# Supplementary note: nanobody edits against thioredoxin from Chloroflexota

The target was thioredoxin from Chloroflexota.

Target sequence: MVAELNHISDDTFEAQVIEAEQPVLVDFGADWCHPCRQLDPIVSELADELHGKVKVAKFNIDTNMKTPVRYGVMGVPTLILFINGEDRERVIGYQSKKRILAQLEPHLKQS

Starting nanobody sequence: QVQLVESGGGLVQAGGSLRLSCAASGFIESINHAYWYRQAPGKEREWVAAIDLRDGSTRYADSVKGRFTISRDNAKNTVYLQMNSLKPEDTAVYYCNVLQQLSENMFRFYWGQGTQVTVSA

The two are predicted to dock like this:
Amino acid sequence: MVAELNHISDDTFEAQVIEAEQPVLVDFGADWCHPCRQLDPIVSELADELHGKVKVAKFNIDTNMKTPVRYGVMGVPTLILFINGEDRERVIGYQSKKRILAQLEPHLKQS
Amino acid sequence: QVQLVESGGGLVQAGGSLRLSCAASGFIESINHAYWYRQAPGKEREWVAAIDLRDGSTRYADSVKGRFTISRDNAKNTVYLQMNSLKPEDTAVYYCNVLQQLSENMFRFYWGQGTQVTVSA
Repeated sequence: MVAELNHISDDTFEAQVIEAEQPVLVDFGADWCHPCRQLDPIVSELADELHGKVKVAKFNIDTNMKTPVRYGVMGVPTLILFINGEDRERVIGYQSKKRILAQLEPHLKQS
Repeated sequence: QVQLVESGGGLVQAGGSLRLSCAASGFIESINHAYWYRQAPGKEREWVAAIDLRDGSTRYADSVKGRFTISRDNAKNTVYLQMNSLKPEDTAVYYCNVLQQLSENMFRFYWGQGTQVTVSA
């Protein structure tokens, strides 16, 4: 079963990511971004596998560039793991689920 | 590797018009999307207009619809913002932003340094 992902924007980022009690993995992308669409099924699988440990959310940078500028997002797709409101890890560009998990897992042992 | 230079800003009275230009240079292949943003004093950067350079489709923030027009000249590698019926609320530094497809796996963002638009009452 593929869970529906929460969509966040510049207006909701503080409440849904910075103030979140659990880690949040934010998928920065855009509707027109082909590699972002290729990453979508992988992000959905991550949301299922990390359910209860990490909140996974999508951020559409199209018309919402305040947050990308604030966090130095220089391209899409970019995944950023936020823990206690701090950006702790990022995965830049399309990557396999295995490589994404390898980058994220060291940060999740202390959640 | 992409350089963007905005120009065409200045001082204009309310009701007036300006045309902004964003000229791209450097390695400019595969630039597919262009945007105008603006940042007023004490505020954060906000989106104004967008153009898909592949098909020419355009989009506008509600606050500028009917007054501003984004366009392109592919031969000059330049994107324009025609601003009509200007209001004091349009006062801001205007930034050009483009997105380049670097690979099958990634798009990269580029920003210009901005051009000041000041609209007096």

The structures and the changes in binding described here all came from a prediction model; nothing was measured in the laboratory.

## CDR3 at W32 and the V73–V76 loop

Round 1 made the edit L99V in the starting design. The binder's L99, in CDR3, lay against the target's W32, a large aromatic side chain. Predicted binding was stronger, and V99 was carried forward into the parent. V99 still rested on W32, so the contact was kept with a smaller side chain. A likely reason is that a compact nonpolar group suited this spot better than a bulkier one.

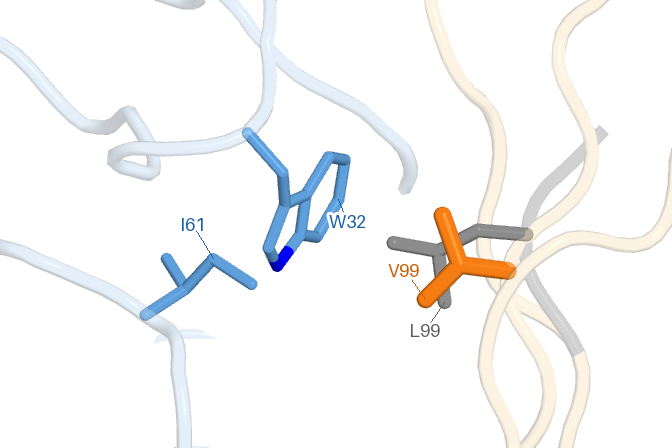
Close-up of L99V, with the old side chain in gray, the new one in orange and the target's W32 and I61 in blue. Each close-up shows one of several predicted models, with close polar atoms joined by dashes; some don't hold up in repeat predictions, and the text doesn't count them.

Round 2 combined F107W + F109S, both in CDR3. In the parent, F107 touched the target's W32, C33 and P35, and its backbone hydrogen-bonded with V76. F109 sat among I61, M65, V73, M74, G75 and V76, with a backbone hydrogen bond to M74. The modelled interface deteriorated badly, and the parent was kept. The model settled on no reliable placement for this variant, so its new contacts cannot be read. Swapping F109 for a small polar serine probably cost much nonpolar contact, but the pair was not separated, and F107W may have contributed.

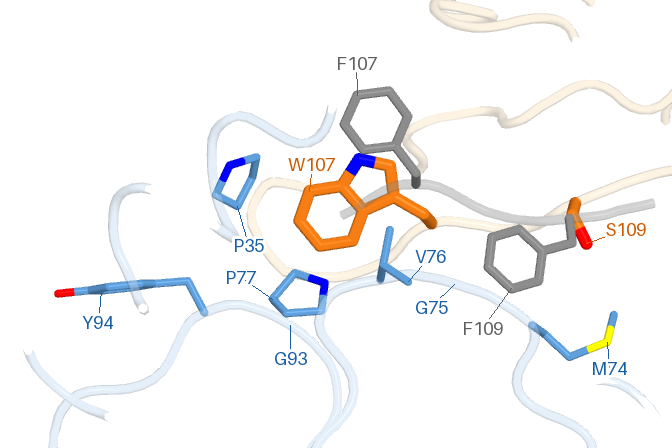
Close-up of F107W + F109S, with the target's P35, M74, G75, V76, P77, G93 and Y94 drawn.

## CDR1 near W32 and D62

Round 3 paired Y35V in CDR1 with R108L in CDR3. The binder's Y35 hydrogen-bonded to the target's D62, while R108 made only slight contact with M74 and G75. Predicted affinity was far lower, and neither edit was kept. V35 had no lasting contact with the target, L108 touched M74 and G75 as lightly as R108 had, and the binder's M106 gained a contact with G93. Valine cannot form a side-chain hydrogen bond, which may explain part of the loss, though the two edits were tested only together.

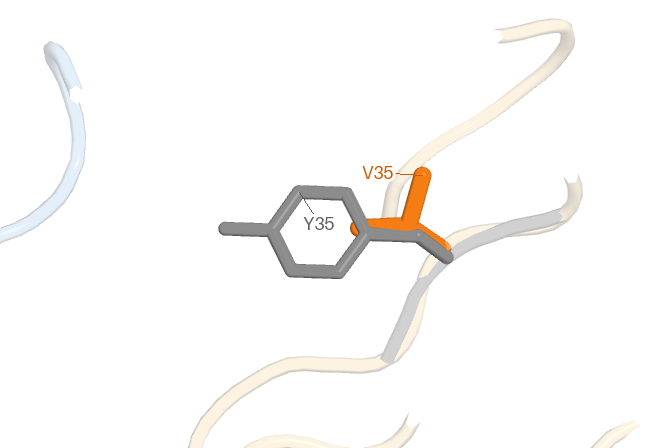
Close-up of Y35V, with the old binder laid onto the new pose and no target residue close enough to be drawn.

Round 4 combined H33F + Y35M, both in CDR1. H33 lay against the target's W32, and Y35 held its hydrogen bond to D62. Predicted binding was much weaker, so the parent stayed as it was. F33 still covered W32, whereas M35 made no lasting contact with the target. The lost hydrogen bond to D62 is the visible difference and a plausible cause, but the result belongs to the pair.

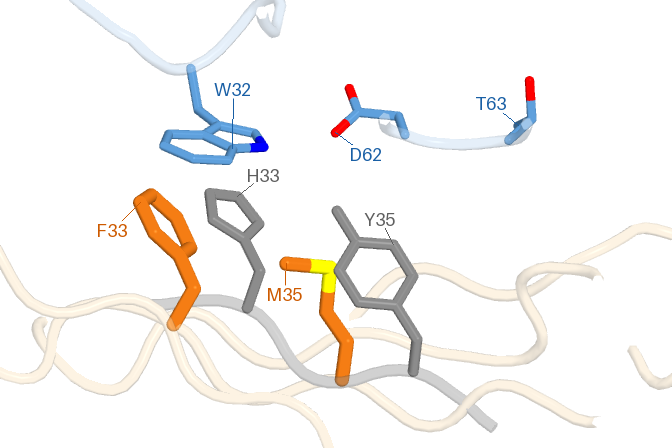
Close-up of H33F + Y35M, with the target's W32, D62 and T63 drawn.

Round 5 made the edit N32R, also in CDR1. N32 had no lasting contact with the target. Predicted affinity was essentially unchanged, and the edit was not carried forward. R32 made no lasting contact either, which fits the flat result: in this model, the longer, positively charged side chain found no partner on the target.

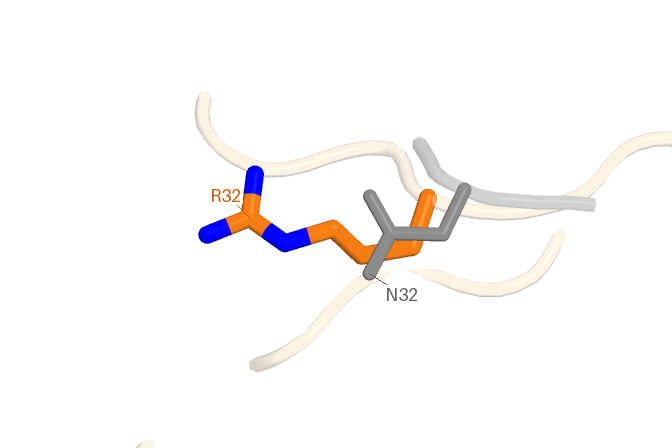
Close-up of N32R, with no target residue close enough to be drawn.

Round 6 made the edit Y35F. The two side chains differ by a single hydroxyl group, and Y35 was hydrogen-bonded to the target's D62. The modelled interface deteriorated, and Y35 was retained. F35 kept no more than a slight contact with D62. Because this edit stood alone, it gives the clearest evidence at the position: the aromatic ring by itself was not enough, probably because the hydroxyl was needed for the polar contact with D62.

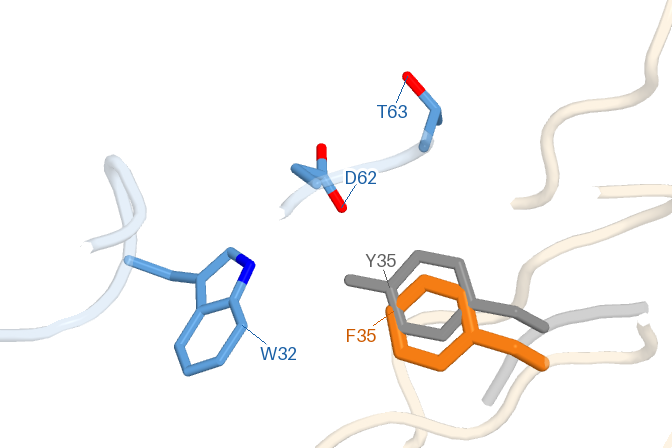
Close-up of Y35F, with the target's W32, D62 and T63 drawn.

## CDR3 from P35 to M74

Round 7 made the edit E104N. The binder's E104, in CDR3, lightly touched the target's P35 and Q38. Predicted binding hardly moved, and E104 stayed in the parent. N104 made the same light contacts. Exchanging a charged side chain for a neutral polar one apparently mattered little where the contact was so slight.

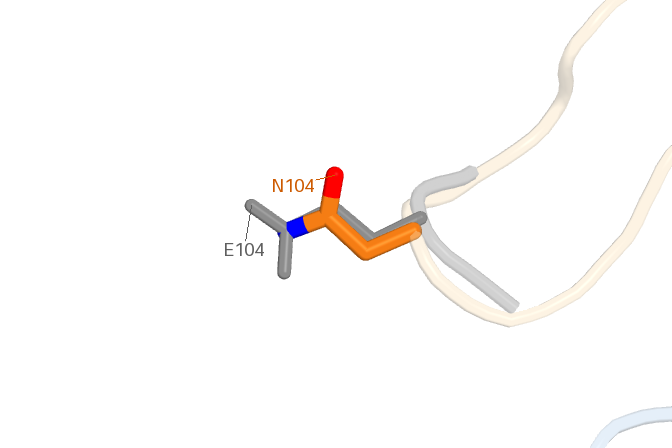
Close-up of E104N, with no target residue close enough to be drawn.

Round 8 made the edit F109Y, which adds one hydroxyl group to the phenylalanine. F109 was in contact with the target's I61, M65, V73, M74, G75 and V76, and its backbone hydrogen-bonded with M74. Predicted affinity fell sharply, and F109 was kept. No dependable pose emerged, so the contacts of Y109 are unknown. One possible reason is that the added polar group was poorly accommodated among mostly nonpolar neighbors.

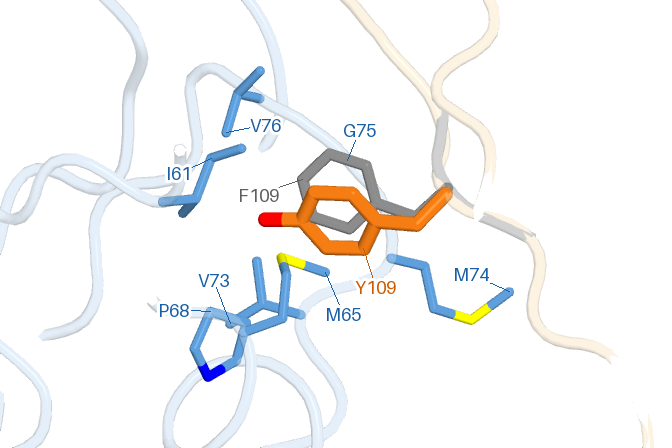
Close-up of F109Y, with the variant laid onto the earlier design's pose and the target's I61, M65, P68, V73, M74, G75 and V76 drawn.

Round 9 combined H33T in CDR1 with F109L in CDR3. H33 rested on the target's W32, and F109 filled the same set of contacts as before. Predicted binding was weaker, and the parent was unchanged. T33 lost its lasting contact with W32. L109 kept I61, M65, M74 and the backbone hydrogen bond to M74, but no longer reached V73, G75 or V76. M106 gained a contact with G93. Both new side chains are smaller than those they replaced, and the lost contact probably mattered, though the shares of the two edits cannot be told apart.

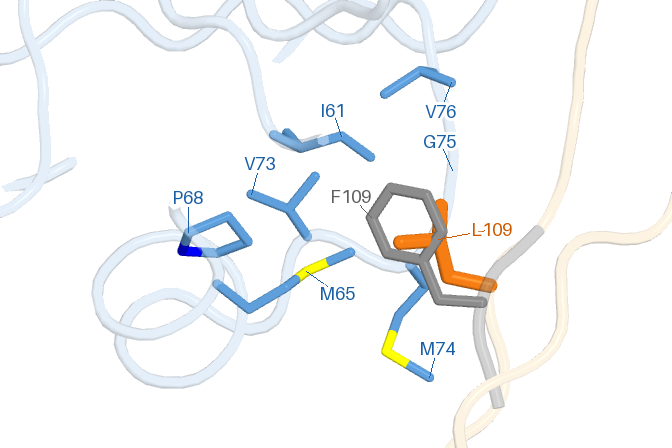
Close-up of F109L, with the target's I61, M65, P68, V73, M74, G75 and V76 drawn.

Round 10 combined V99R + F109L, both in CDR3. V99 lay on the target's W32, and F109 occupied its place among I61, M65, V73, M74, G75 and V76. The modelled interface deteriorated severely, and neither edit was carried forward. The model gave no trustworthy placement, so no new contacts can be described. A long, charged arginine in place of a small nonpolar valine may have been a poor match for the surface around W32, but F109L was present too and the two were not separated.

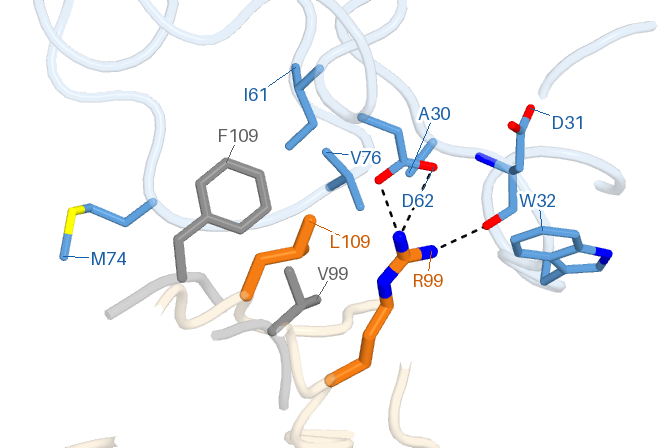
Close-up of V99R + F109L, with the target's A30, D31, W32, I61, D62, M74 and V76 drawn.

## CDR1 and CDR3 around W32

Round 11 made the edit H33I. H33 was in contact with the target's W32. Predicted affinity stayed about level, and H33 remained in the parent. I33 covered W32 as well, so a nonpolar side chain could stand in for histidine here, probably because the contact with W32 was maintained.

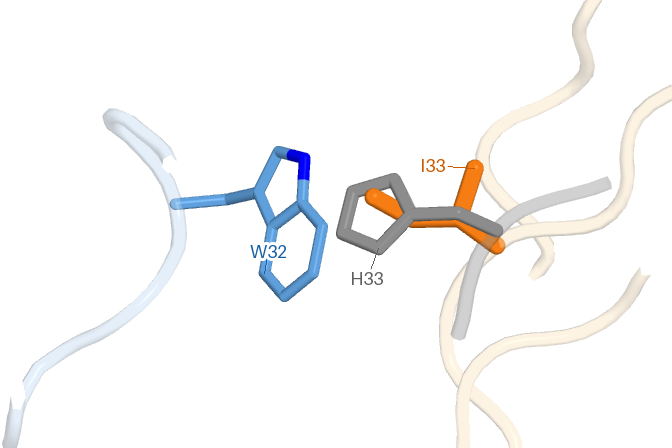
Close-up of H33I, with the target's W32 drawn.

Round 12 combined V99A + R108S, both in CDR3. V99 lay against the target's W32, and R108 grazed M74 and G75. Predicted binding was far stronger, and both edits joined the parent. A99 still touched W32, and S108 grazed the same two residues. The larger changes were elsewhere: Y35 and W47 now met M65, and R59 gained a side-chain hydrogen bond to the backbone of D62, while E44 lost K66, W47 lost T63 and F109 lost M65. Two smaller side chains may have let the binder settle differently. The contacts do not fully explain so large a gain, nor do they show which edit drove it.

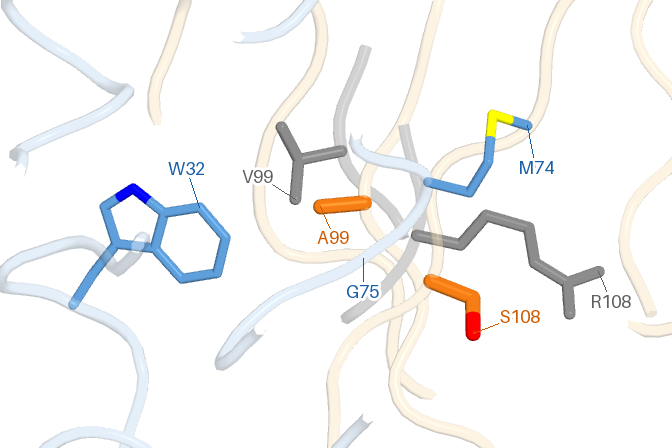
Close-up of V99A + R108S, with the target's W32, M74 and G75 drawn.

## CDR3 beside Y94

Round 13 made the edit N105D. The binder's N105 lay against the target's Y94 and formed a backbone-to-backbone hydrogen bond with it. Predicted binding was about the same, and N105 was kept. D105 preserved both contacts. The hydrogen bond came from the backbone, which probably explains why the new side chain made little difference.

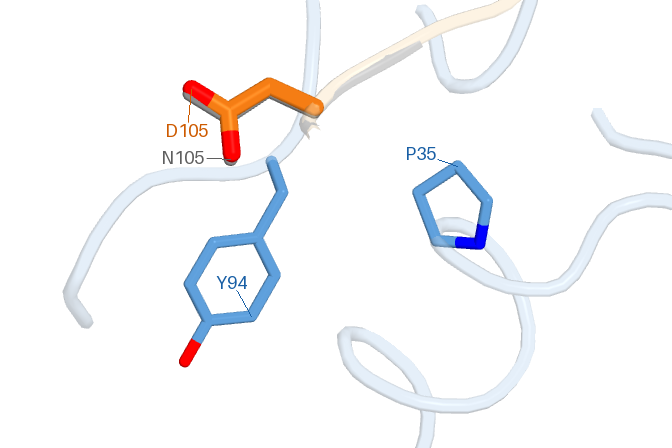
Close-up of N105D, with the target's P35 and Y94 drawn.

Round 14 combined E104W + N105D. E104 lightly touched the target's P35 and Q38, and N105 held its two contacts with Y94. The modelled interface neither improved nor deteriorated noticeably, and the parent was left alone. W104 now lay against Y94, and D105 kept both of its contacts there. The extra aromatic contact brought no clear predicted benefit, and the contacts do not show why.

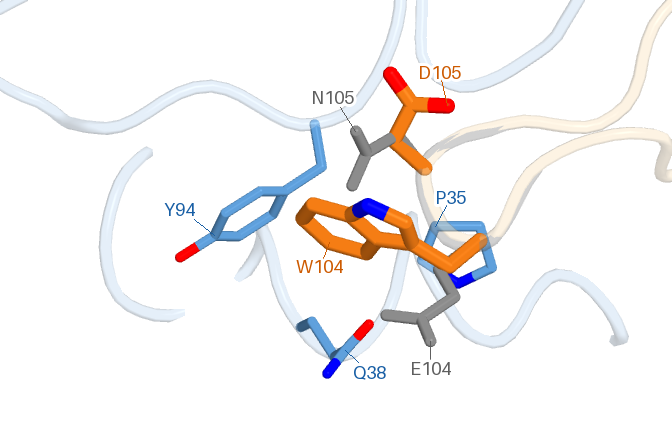
Close-up of E104W + N105D, with the target's P35, Q38 and Y94 drawn.

Round 15 made the edit N105E. N105 was again in contact with the target's Y94 through both side chain and backbone. Predicted affinity showed no real change, and N105 stayed. E105 maintained the contact and the backbone hydrogen bond, consistent with a position tolerant of different polar side chains.

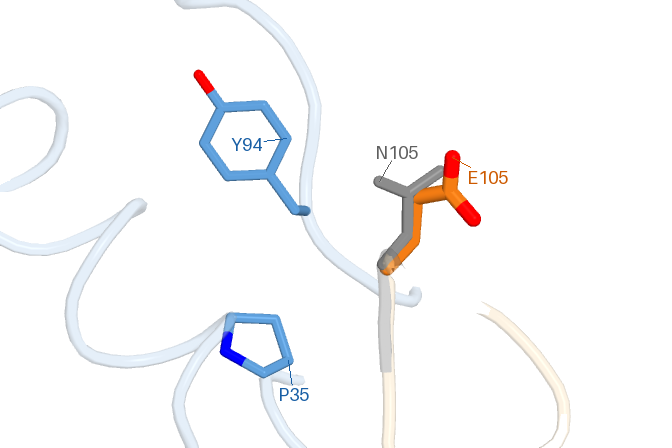
Close-up of N105E, with the target's P35 and Y94 drawn.

## CDR1 at W32 and D62

Round 16 combined N32R + H33K. N32 had no lasting contact with the target, and H33 rested on W32. Predicted affinity rose, and both edits were carried forward. R32 and K33 both lay against W32, and K33 also formed a salt bridge with D62. The binder's R59 gave up its own salt bridge with D62. The opposite charges of K33 and D62 offer a likely reason for the gain, although the contribution of R32 was not isolated.

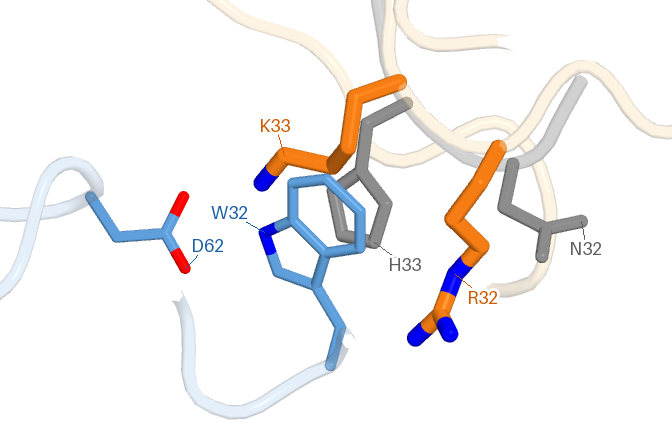
Close-up of N32R + H33K, with the target's W32 and D62 drawn.

This last parent was the best design overall, with much stronger predicted binding than the starting nanobody. It differed from the start by N32R + H33K + L99A + R108S.

Final nanobody sequence: QVQLVESGGGLVQAGGSLRLSCAASGFIESIRKAYWYRQAPGKEREWVAAIDLRDGSTRYADSVKGRFTISRDNAKNTVYLQMNSLKPEDTAVYYCNVAQQLSENMFSFYWGQGTQVTVSA

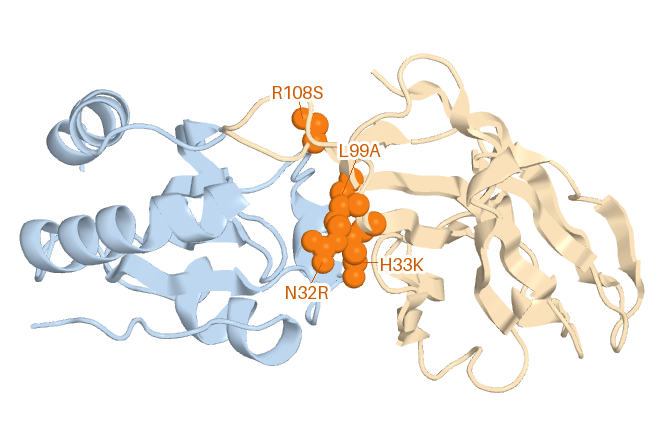
The whole final complex, with the target in pale blue, the binder in pale orange and the side chains that differ from the start shown as orange spheres.

## What this target wants from a binder

The predictions favored a nonpolar, aromatic anchor at position 109, set among the target's I61, M74, G75 and V76. Phenylalanine was best there: tyrosine alone was far worse, and leucine and serine appeared only in combinations that lost. F107 spans W32, C33 and P35 and is worth keeping, though its one replacement was tested alongside F109S.

Against W32, position 99 favored a small nonpolar side chain. Valine improved on leucine, and alanine came with a further large gain shared with R108S. Arginine there failed, but together with F109L. At position 108, serine belonged to that winning pair and leucine to a losing one, so its own preference remains open.

Position 33 should keep covering W32. Isoleucine matched histidine, while lysine, which can also pair with the negative charge of D62, did better alongside R32. Arginine at position 32 did nothing alone in an earlier parent, so its value may depend on its surroundings. At position 35, tyrosine was favored over phenylalanine, and its hydroxyl should not be given up lightly, even though Y35 was not among the main contacts of the final model.

Positions 104 and 105 were tolerant. The backbone hydrogen bond to Y94 survived every change at 105, so these positions offer freedom more than predicted gain. The main things to avoid are polar groups at 109, loss of the hydroxyl at 35 and, more tentatively, a bulky or charged side chain at 99.